Target, the cyanophage baseplate Pam3 plug gp18 domain-containing protein from Acinetobacter: MAIFKIPLISTNHRVNVALGKTTYTLQFIYRVNKWFVDILDLTGEYLIAAIPMVIGDNLLGQHQHIIQGGLYVSNTNEDEAHRFSDLGQTIQLYWSE

Starting binder, a nanobody numbered sequentially along its chain: QVQLVESGGGLVQPGGRLRLSCAASGFTSLINMMQWYRQSPGTERELVAAIMIKTGATDYGDSVKGRFTISRDNAKTTVYLEMNSLKPEDTATYYCSALAGRGQYWGRGTQVTVSS

This is the structural model for those sequences.
């Protein structure tokens, strides 16, 4: 059983990633001084929208009926700040079943 | 609300081994993931290893893969880092970290020095 690091770049972007046996589109958007992630199906329909990328908690904790598993954020900034340039740098996203 | 205490650091010769421990206390049932980071002076903290506390799923940094092993005790309140085939470039302060609730918590660190 493994943890998978989601590859991120420091810009608003989309990436297709396998979460378990299903591939989704993750959309990363910075707004109101915080990173958010949307999860879309491959047709572009929103499954889960505007999840704040908060440290520690499973981002999918209330969404297990849609996606079984965990998305976890770490942030190595001492002040736990969310800067636009931090995505994929000090802010990382992990998937684990 | 989570406190972390590292131990097991020390001076070791190249090729040697060490075992680090990180004991968690406080609201430990909220811990999702525990991690080991390391940092040398003048560098950024580097992820060494991670473990999902409840499932035991692991990940490792590329430079330590195959040499280091992260594990947990049965109570899931202590994690270990077994370090084998140590090299001078492994010299660093090793920090334990926990992702718990809406926080990331850090220990004070333990020094590992690999020198002949």
């Amino acid at each position: 059983m493994a943890i998978f690091k989601i590859p991120l770049i420091s810009t608003n972007h989309r990436v297709n990633v396998a979460l378990g046996k299903t591939t989704y589109t993750l959309q990363f958007i910075y707004r109101v001084n915080k990173w958010f992630v949307d999860i879309l199906d491959l047709t572009g329909e929103y499954l889960i929208a505007a999840i704040p990328m908060v440290i520690g908690d499973n981002l999918l904790g209330q969404h297990q009926h849609i996606i079984q598993g965990g998305l976890y954020v770490s942030n190595t900034n001492e002040d736990e700040a969310h800067r636009f340039s931090d995505l994929g740098q000090t802010i990382q996203l992990y998937w684990s079943e | 609300q989570v406190q972390l205490v590292e131990s097991g650091g020390g001076l070791v010769q190249p090729g040697g081994r060490l075992r680090l421990s990180c004991a968690a206390s406080g609201f430990t049932s909220l811990i999702n993931m525990m991690q080991w980071y390391r940092q040398s002076p003048g560098t950024e903290r580097e992820l060494v290893a991670a473990i999902m506390i409840k499932t035991g799923a692991t990940d490792y940094g590329d430079s330590v893969k195959g040499r280091f092993t992260i594990s947990r005790d049965n109570a899931k309140t202590t994690v270990y880092l077994e370090m084998n085939s140590l090299k001078p470039e492994d010299t660093a302060t090793y920090y334990c970290s926990a992702l718990a609730g809406r926080g990331q918590y850090w220990g004070r660190g333990t020094q590992v020095t690999v020198s002949s």

The site spans the target's N-terminal residues Met1 to Lys5, a loop from Ile55 to Asn58, and two mostly strand segments, Tyr72 to Thr76 and Tyr94 to Glu97. The nanobody's CDR2 lies along the N-terminus, CDR1 reaches Tyr72 and Tyr94, and CDR3 meets Asp57, Ser74 and Asn75. Every structure and binding outcome here is computed rather than measured. Each round edits the best design so far, the baseline, and is compared with it.

What does A57I do in CDR2? It brings a large predicted loss. The binder's Ala57 rests against the target's Met1 and Ala2, and with isoleucine there the complex cannot be modelled reliably. A branched side chain may need more room than the site offers.

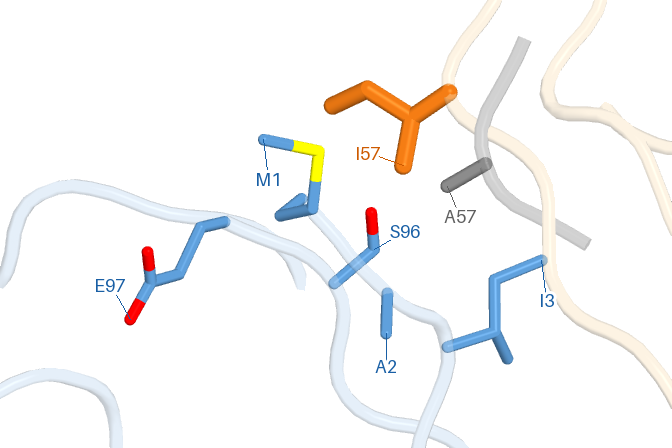
A57I beside the target's Met1, Ala2 and Ile3, with the old side chain in gray, the new one in orange and target residues in blue. In every panel, a dashed line is a polar contact in that particular model; some don't hold up in repeat predictions, and the text doesn't count them.

How does L99Q fare in CDR3? It is a much poorer predicted binder. The binder's Leu99 sits against the target's Ser74, while the glutamine variant finds no clear placement. A polar amide may be a poor substitute for leucine's compact hydrocarbon surface.

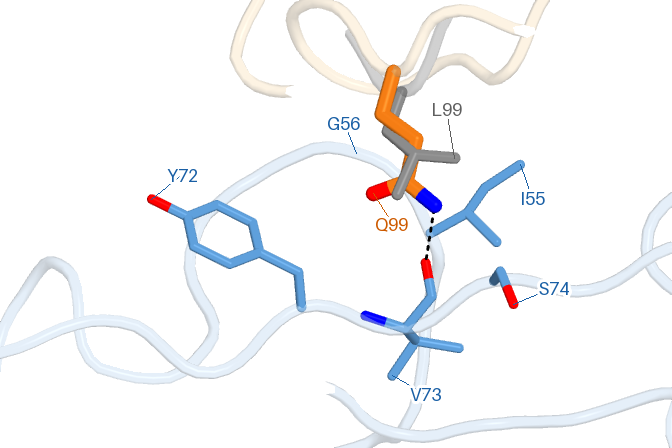
L99Q near the target's Gly56, Tyr72 and Ser74.

What about L99F together with G103E? The pair is predicted to be strongly deleterious. An aromatic ring replaces the leucine on the target's Ser74, and a charge replaces a glycine that only grazes its Ile55 and Gly56. The binding mode becomes uncertain, and either edit could be responsible.

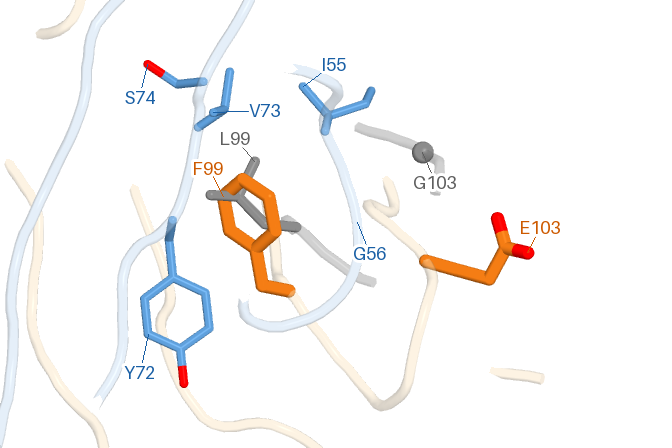
L99F and G103E with the target's Ile55, Gly56 and Ser74.

What happens with S29F and T58V? They give a large predicted gain, and both enter the baseline. The binder's position 29, in CDR1, has no steady target contact before or after. In CDR2, Thr58 makes backbone hydrogen bonds with the target's Met1 and Ile3, and Val58 keeps only the one to Ile3. Valine suits an extended backbone and might steady that pairing, but the contacts do not explain the gain, and neither edit can be credited alone.

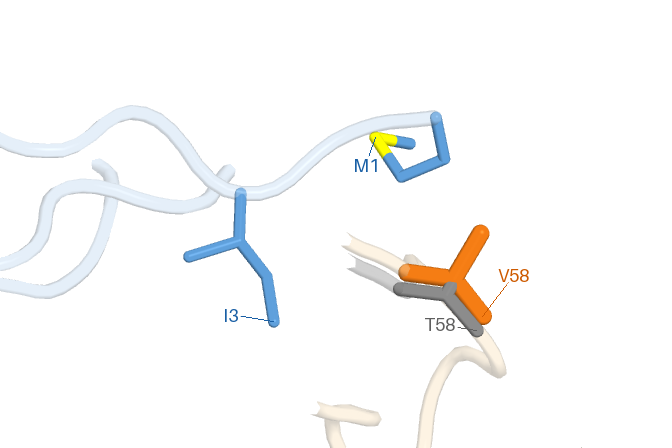
T58V alongside the target's Met1 and Ile3.

How does the new baseline respond to A50H and L99Y? The result is a large predicted loss. The binder's Ala50 just brushes the target's Ile3, and Leu99 now lies against both Gly56 and Ser74. With rings at both positions, no dependable complex emerges, possibly because of crowding.

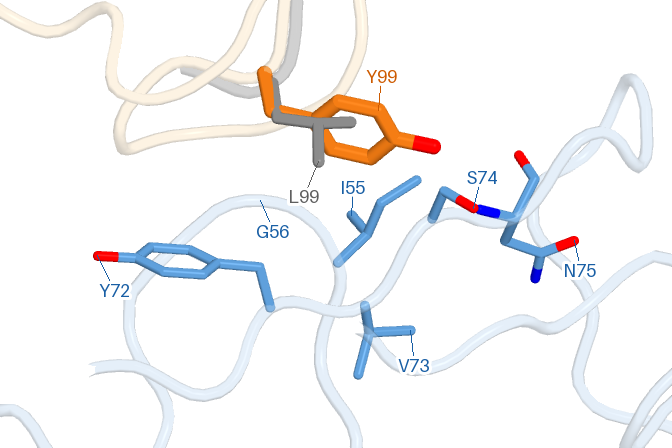
L99Y, laid onto the earlier design's pose, near the target's Gly56 and Ser74.

What comes of M52W with G101Y? This variant is a far poorer predicted binder, with no settled position on the target. The binder's Met52 normally fits among the target's Ile3, Tyr72 and Ser96, where a rigid tryptophan may struggle to follow a flexible methionine. Gly101 makes a backbone hydrogen bond with the target's Asp57, so a disturbance there could also contribute.

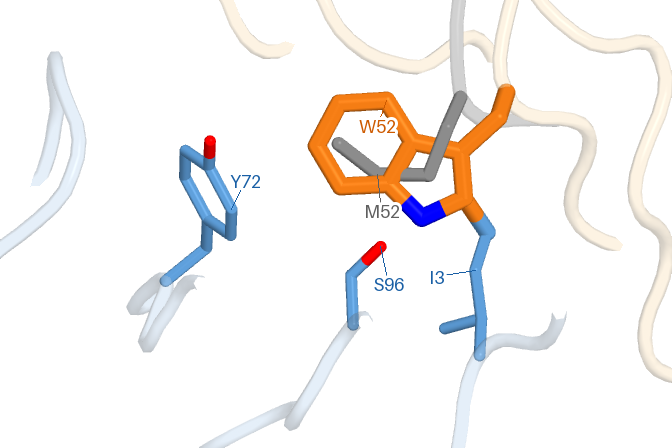
M52W among the target's Ile3, Tyr72 and Ser96.

What is the effect of Q104W in CDR3? It is predicted to be highly deleterious. The binder's Gln104 leans on the target's Ser74 and hydrogen-bonds to the backbone of Asn75. Tryptophan probably cannot reproduce that geometry, and the variant's placement is unresolved.

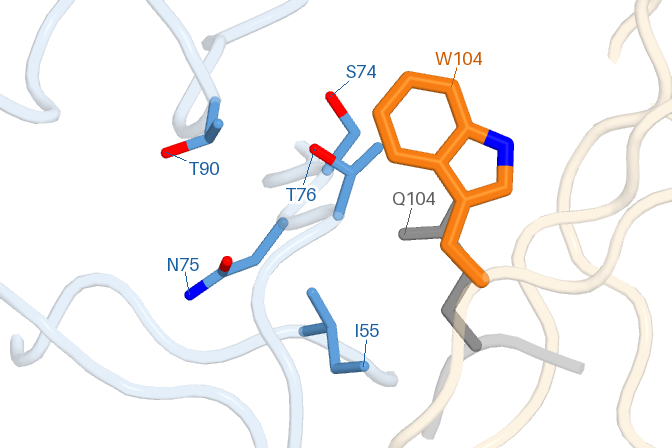
Q104W near the target's Ser74, Asn75 and Thr76.

Where does L99P lead? To a large predicted loss. Leucine's contact with the target's Gly56 and Ser74 gives way to faint touches on Ile55, Val73 and Ser74. The binder's Met33 also loses the target's Ile3, and Gly101 loses its bond to Asp57, although Val58 and Gln104 gain hydrogen bonds to the target's Met1 and Glu80. With polar, aromatic and cyclic replacements all in losing designs, leucine's particular shape seems to matter.

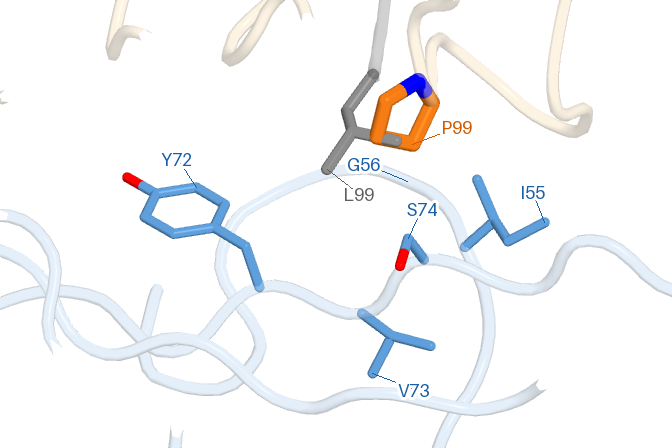
L99P near the target's Ile55, Val73 and Ser74.

How do A57F and G103F perform together? They make a much poorer predicted binder, with no trustworthy model of the complex. Two tiny binder residues become rings, one beside the target's Met1 and Ala2 and the other near Ile55 and Gly56. Either spot may be short of space.

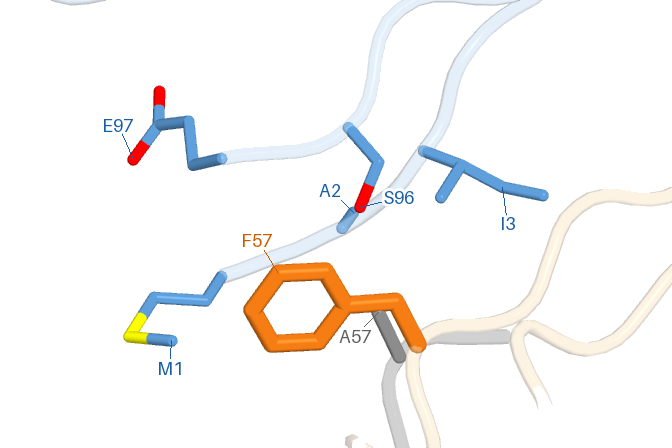
A57F beside the target's Met1, Ala2 and Ile3.

What if Q35K is paired with A57E? A large predicted loss follows, and the binding mode is again unclear. Charges replace the binder's Gln35, which skims the target's Ser74 and Tyr94, and Ala57, next to Met1 and Ala2. The effects cannot be separated, but every larger residue tried at binder position 57 appears in a losing design, suggesting a size limit.

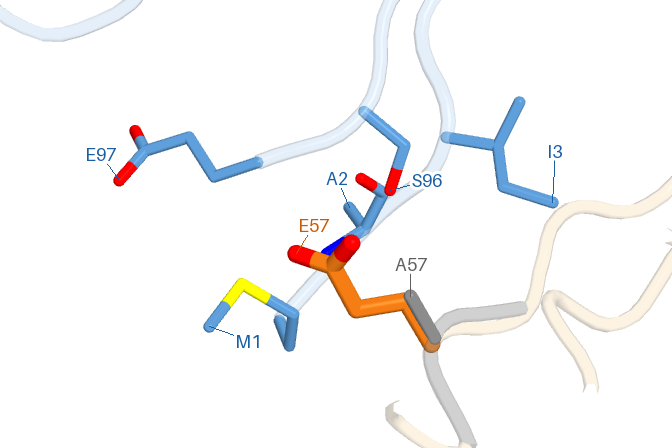
A57E, laid onto the earlier design's pose, near the target's Met1 and Ala2.

What do G101V and Q104Y do to CDR3? They are predicted to be strongly deleterious. These edits alter the residues that hydrogen-bond to the backbones of the target's Asp57 and Asn75, and the variant cannot be placed with confidence. Losing the glutamine may be enough, though the valine could share the blame.

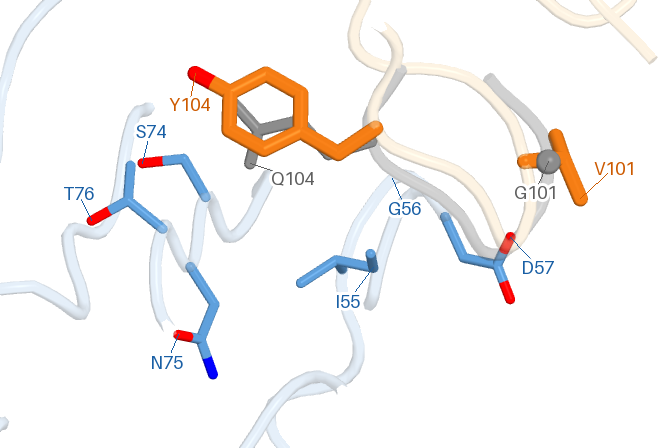
Q104Y and G101V near the target's Asp57, Ser74 and Asn75.

How does Q104M compare with the baseline? It shows a large predicted loss. Methionine keeps the contact with the target's Ser74 and adds Ile55, but the hydrogen bond to Asn75 is gone. Since the two side chains are similar in size, this points to the amide as the part that matters.

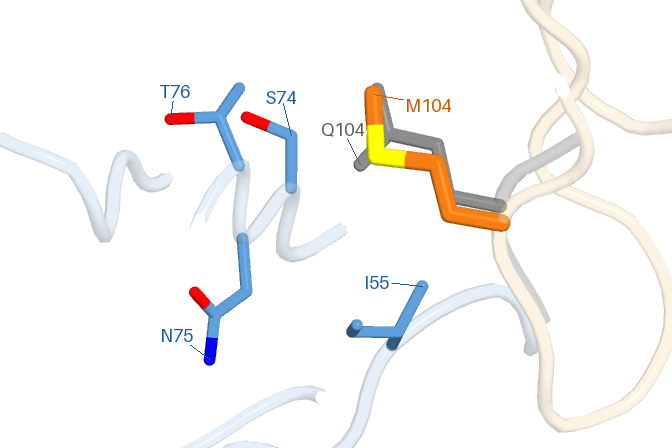
Q104M with the target's Ile55, Ser74 and Asn75.

What does D59N change in CDR2? It is predicted to be beneficial and joins the baseline. The binder's Asp59 simply rests on the target's Ile3, whereas Asn59 also hydrogen-bonds to that residue's backbone. Asparagine can donate a hydrogen bond where a charged aspartate cannot, which plausibly explains the gain. The binder's Met33 also picks up the target's Tyr72.

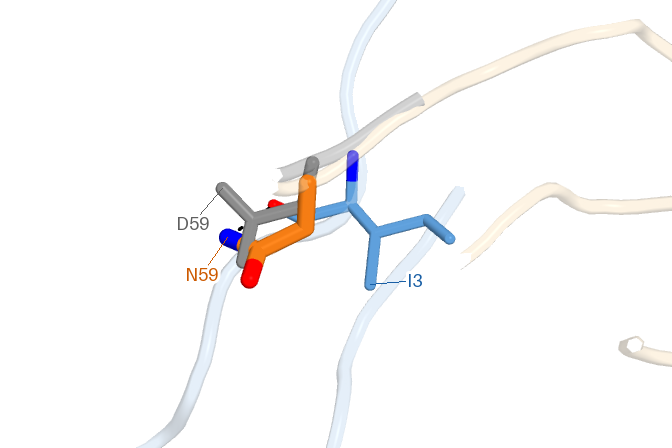
D59N next to the target's Ile3.

How does Q104L play out? It is a far poorer predicted binder. The nanobody adopts a different pose, with Leu104 away from the target's Ser74 and Asn75 and only glancing off Ile3 and Tyr94. This fits the idea that the glutamine's hydrogen bond helps hold the binder in place.

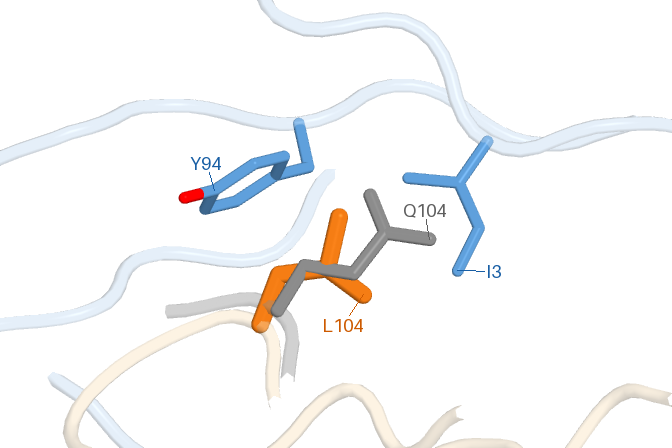
Q104L, with the old binder laid onto the new pose, near the target's Ile3 and Tyr94.

What results from K54D and R102N? A predicted gain, so both are carried forward. The binder's position 54 has no steady target contact either way, and position 102 gives up its faint touch on the target's Ile55 and Asp57. The backbone bond to Asp57 moves from the binder's Gly101 to Ala100, and Gln104 gains contact with Ile55. CDR3 may be settling into a better fit, though neither edit is tested alone.

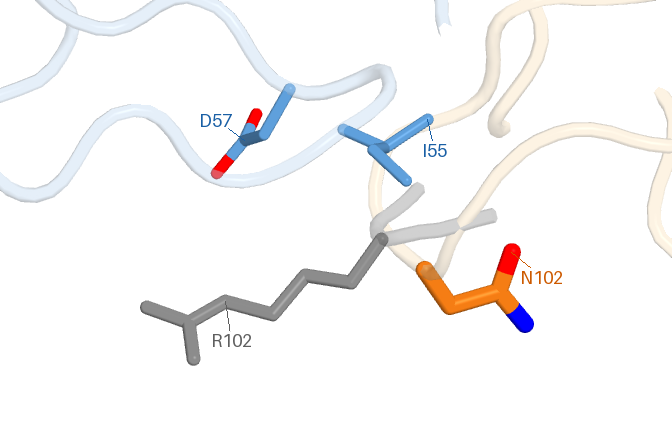
R102N near the target's Ile55 and Asp57.

What about N59R with G101R? This is a better predicted binder and becomes the baseline. The binder's Arg59 keeps the contact and hydrogen bond with the target's Ile3 and extends to Lys5 and Tyr94, despite sharing Lys5's positive charge. Arg101 lies against the target's acidic Asp57, which the glycine by now only skims, while Leu99 loses the target's Gly56. Either arginine's longer reach could account for the gain.

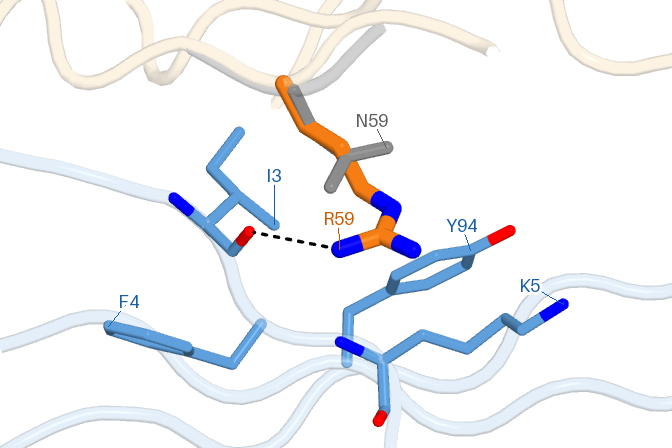
N59R with the target's Ile3, Lys5 and Tyr94.

How does M52W fare alongside R59M? The combination brings a large predicted loss and no reliable complex. Methionine at binder position 59 removes the charge near the target's Lys5, but also the side-chain donor for Ile3's backbone. Tryptophan again replaces the methionine touching Ile3, Tyr72 and Ser96. It has lost with two different partners, which casts suspicion on it without isolating it.

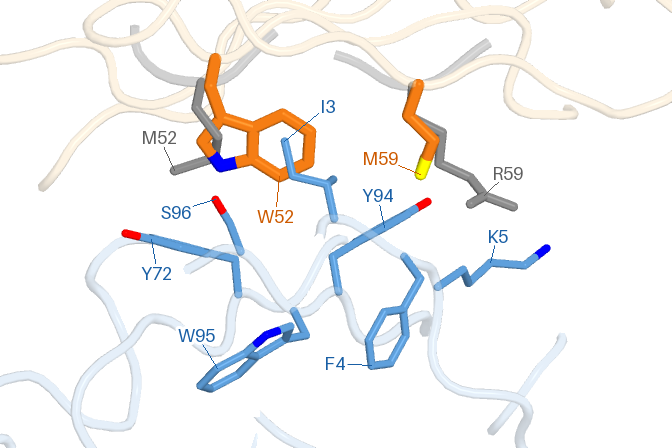
R59M and M52W near the target's Ile3, Lys5, Tyr72 and Tyr94.

The best design overall carries S29F, K54D, T58V, D59R (by way of asparagine), G101R and R102N. It is a far better predicted binder than the start, with a confidently modelled interface.

Its sequence: QVQLVESGGGLVQPGGRLRLSCAASGFTFLINMMQWYRQSPGTERELVAAIMIDTGAVRYGDSVKGRFTISRDNAKTTVYLEMNSLKPEDTATYYCSALARNGQYWGRGTQVTVSS

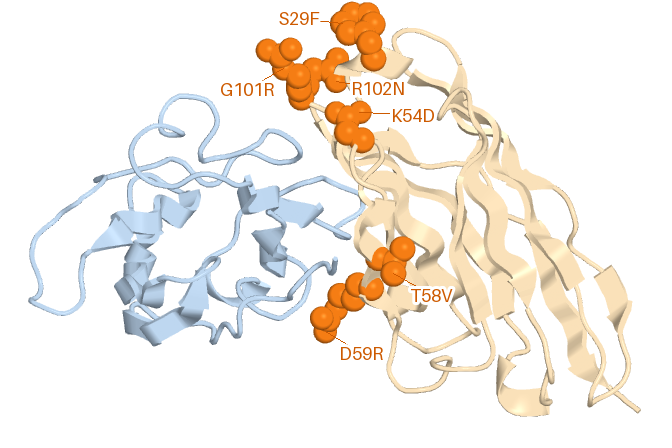
The whole final complex, with the target in pale blue, the binder in pale orange and side chains that differ from the start as orange spheres.

For this target, the predictions favor a binder that hydrogen-bonds to exposed backbone. The target's Ile3 pairs with the backbone of the binder's Val58 and suits a side-chain donor, asparagine or arginine, at position 59. The target's Asn75 calls for glutamine at binder position 104, while its Asp57 pairs with the CDR3 backbone and accommodates Arg101 alongside. The binder's Asn32 bonds to the backbone of the target's Gly56, though it is never varied.

Around these bonds, the predictions favor modest nonpolar side chains on the binder: Ala57 against the target's Met1 and Ala2, Leu99 against Ser74, and Met52 among Ile3, Tyr72 and Ser96. The binder's Met33, Tyr37, Leu47 and Trp106, all untested, add contacts that include the target's Tyr94 and Thr76. The changes to avoid are enlarging position 57, replacing Leu99, trading Gln104's amide for a hydrophobic group and, less certainly, putting aromatic rings at positions 50, 52, 101 or 103.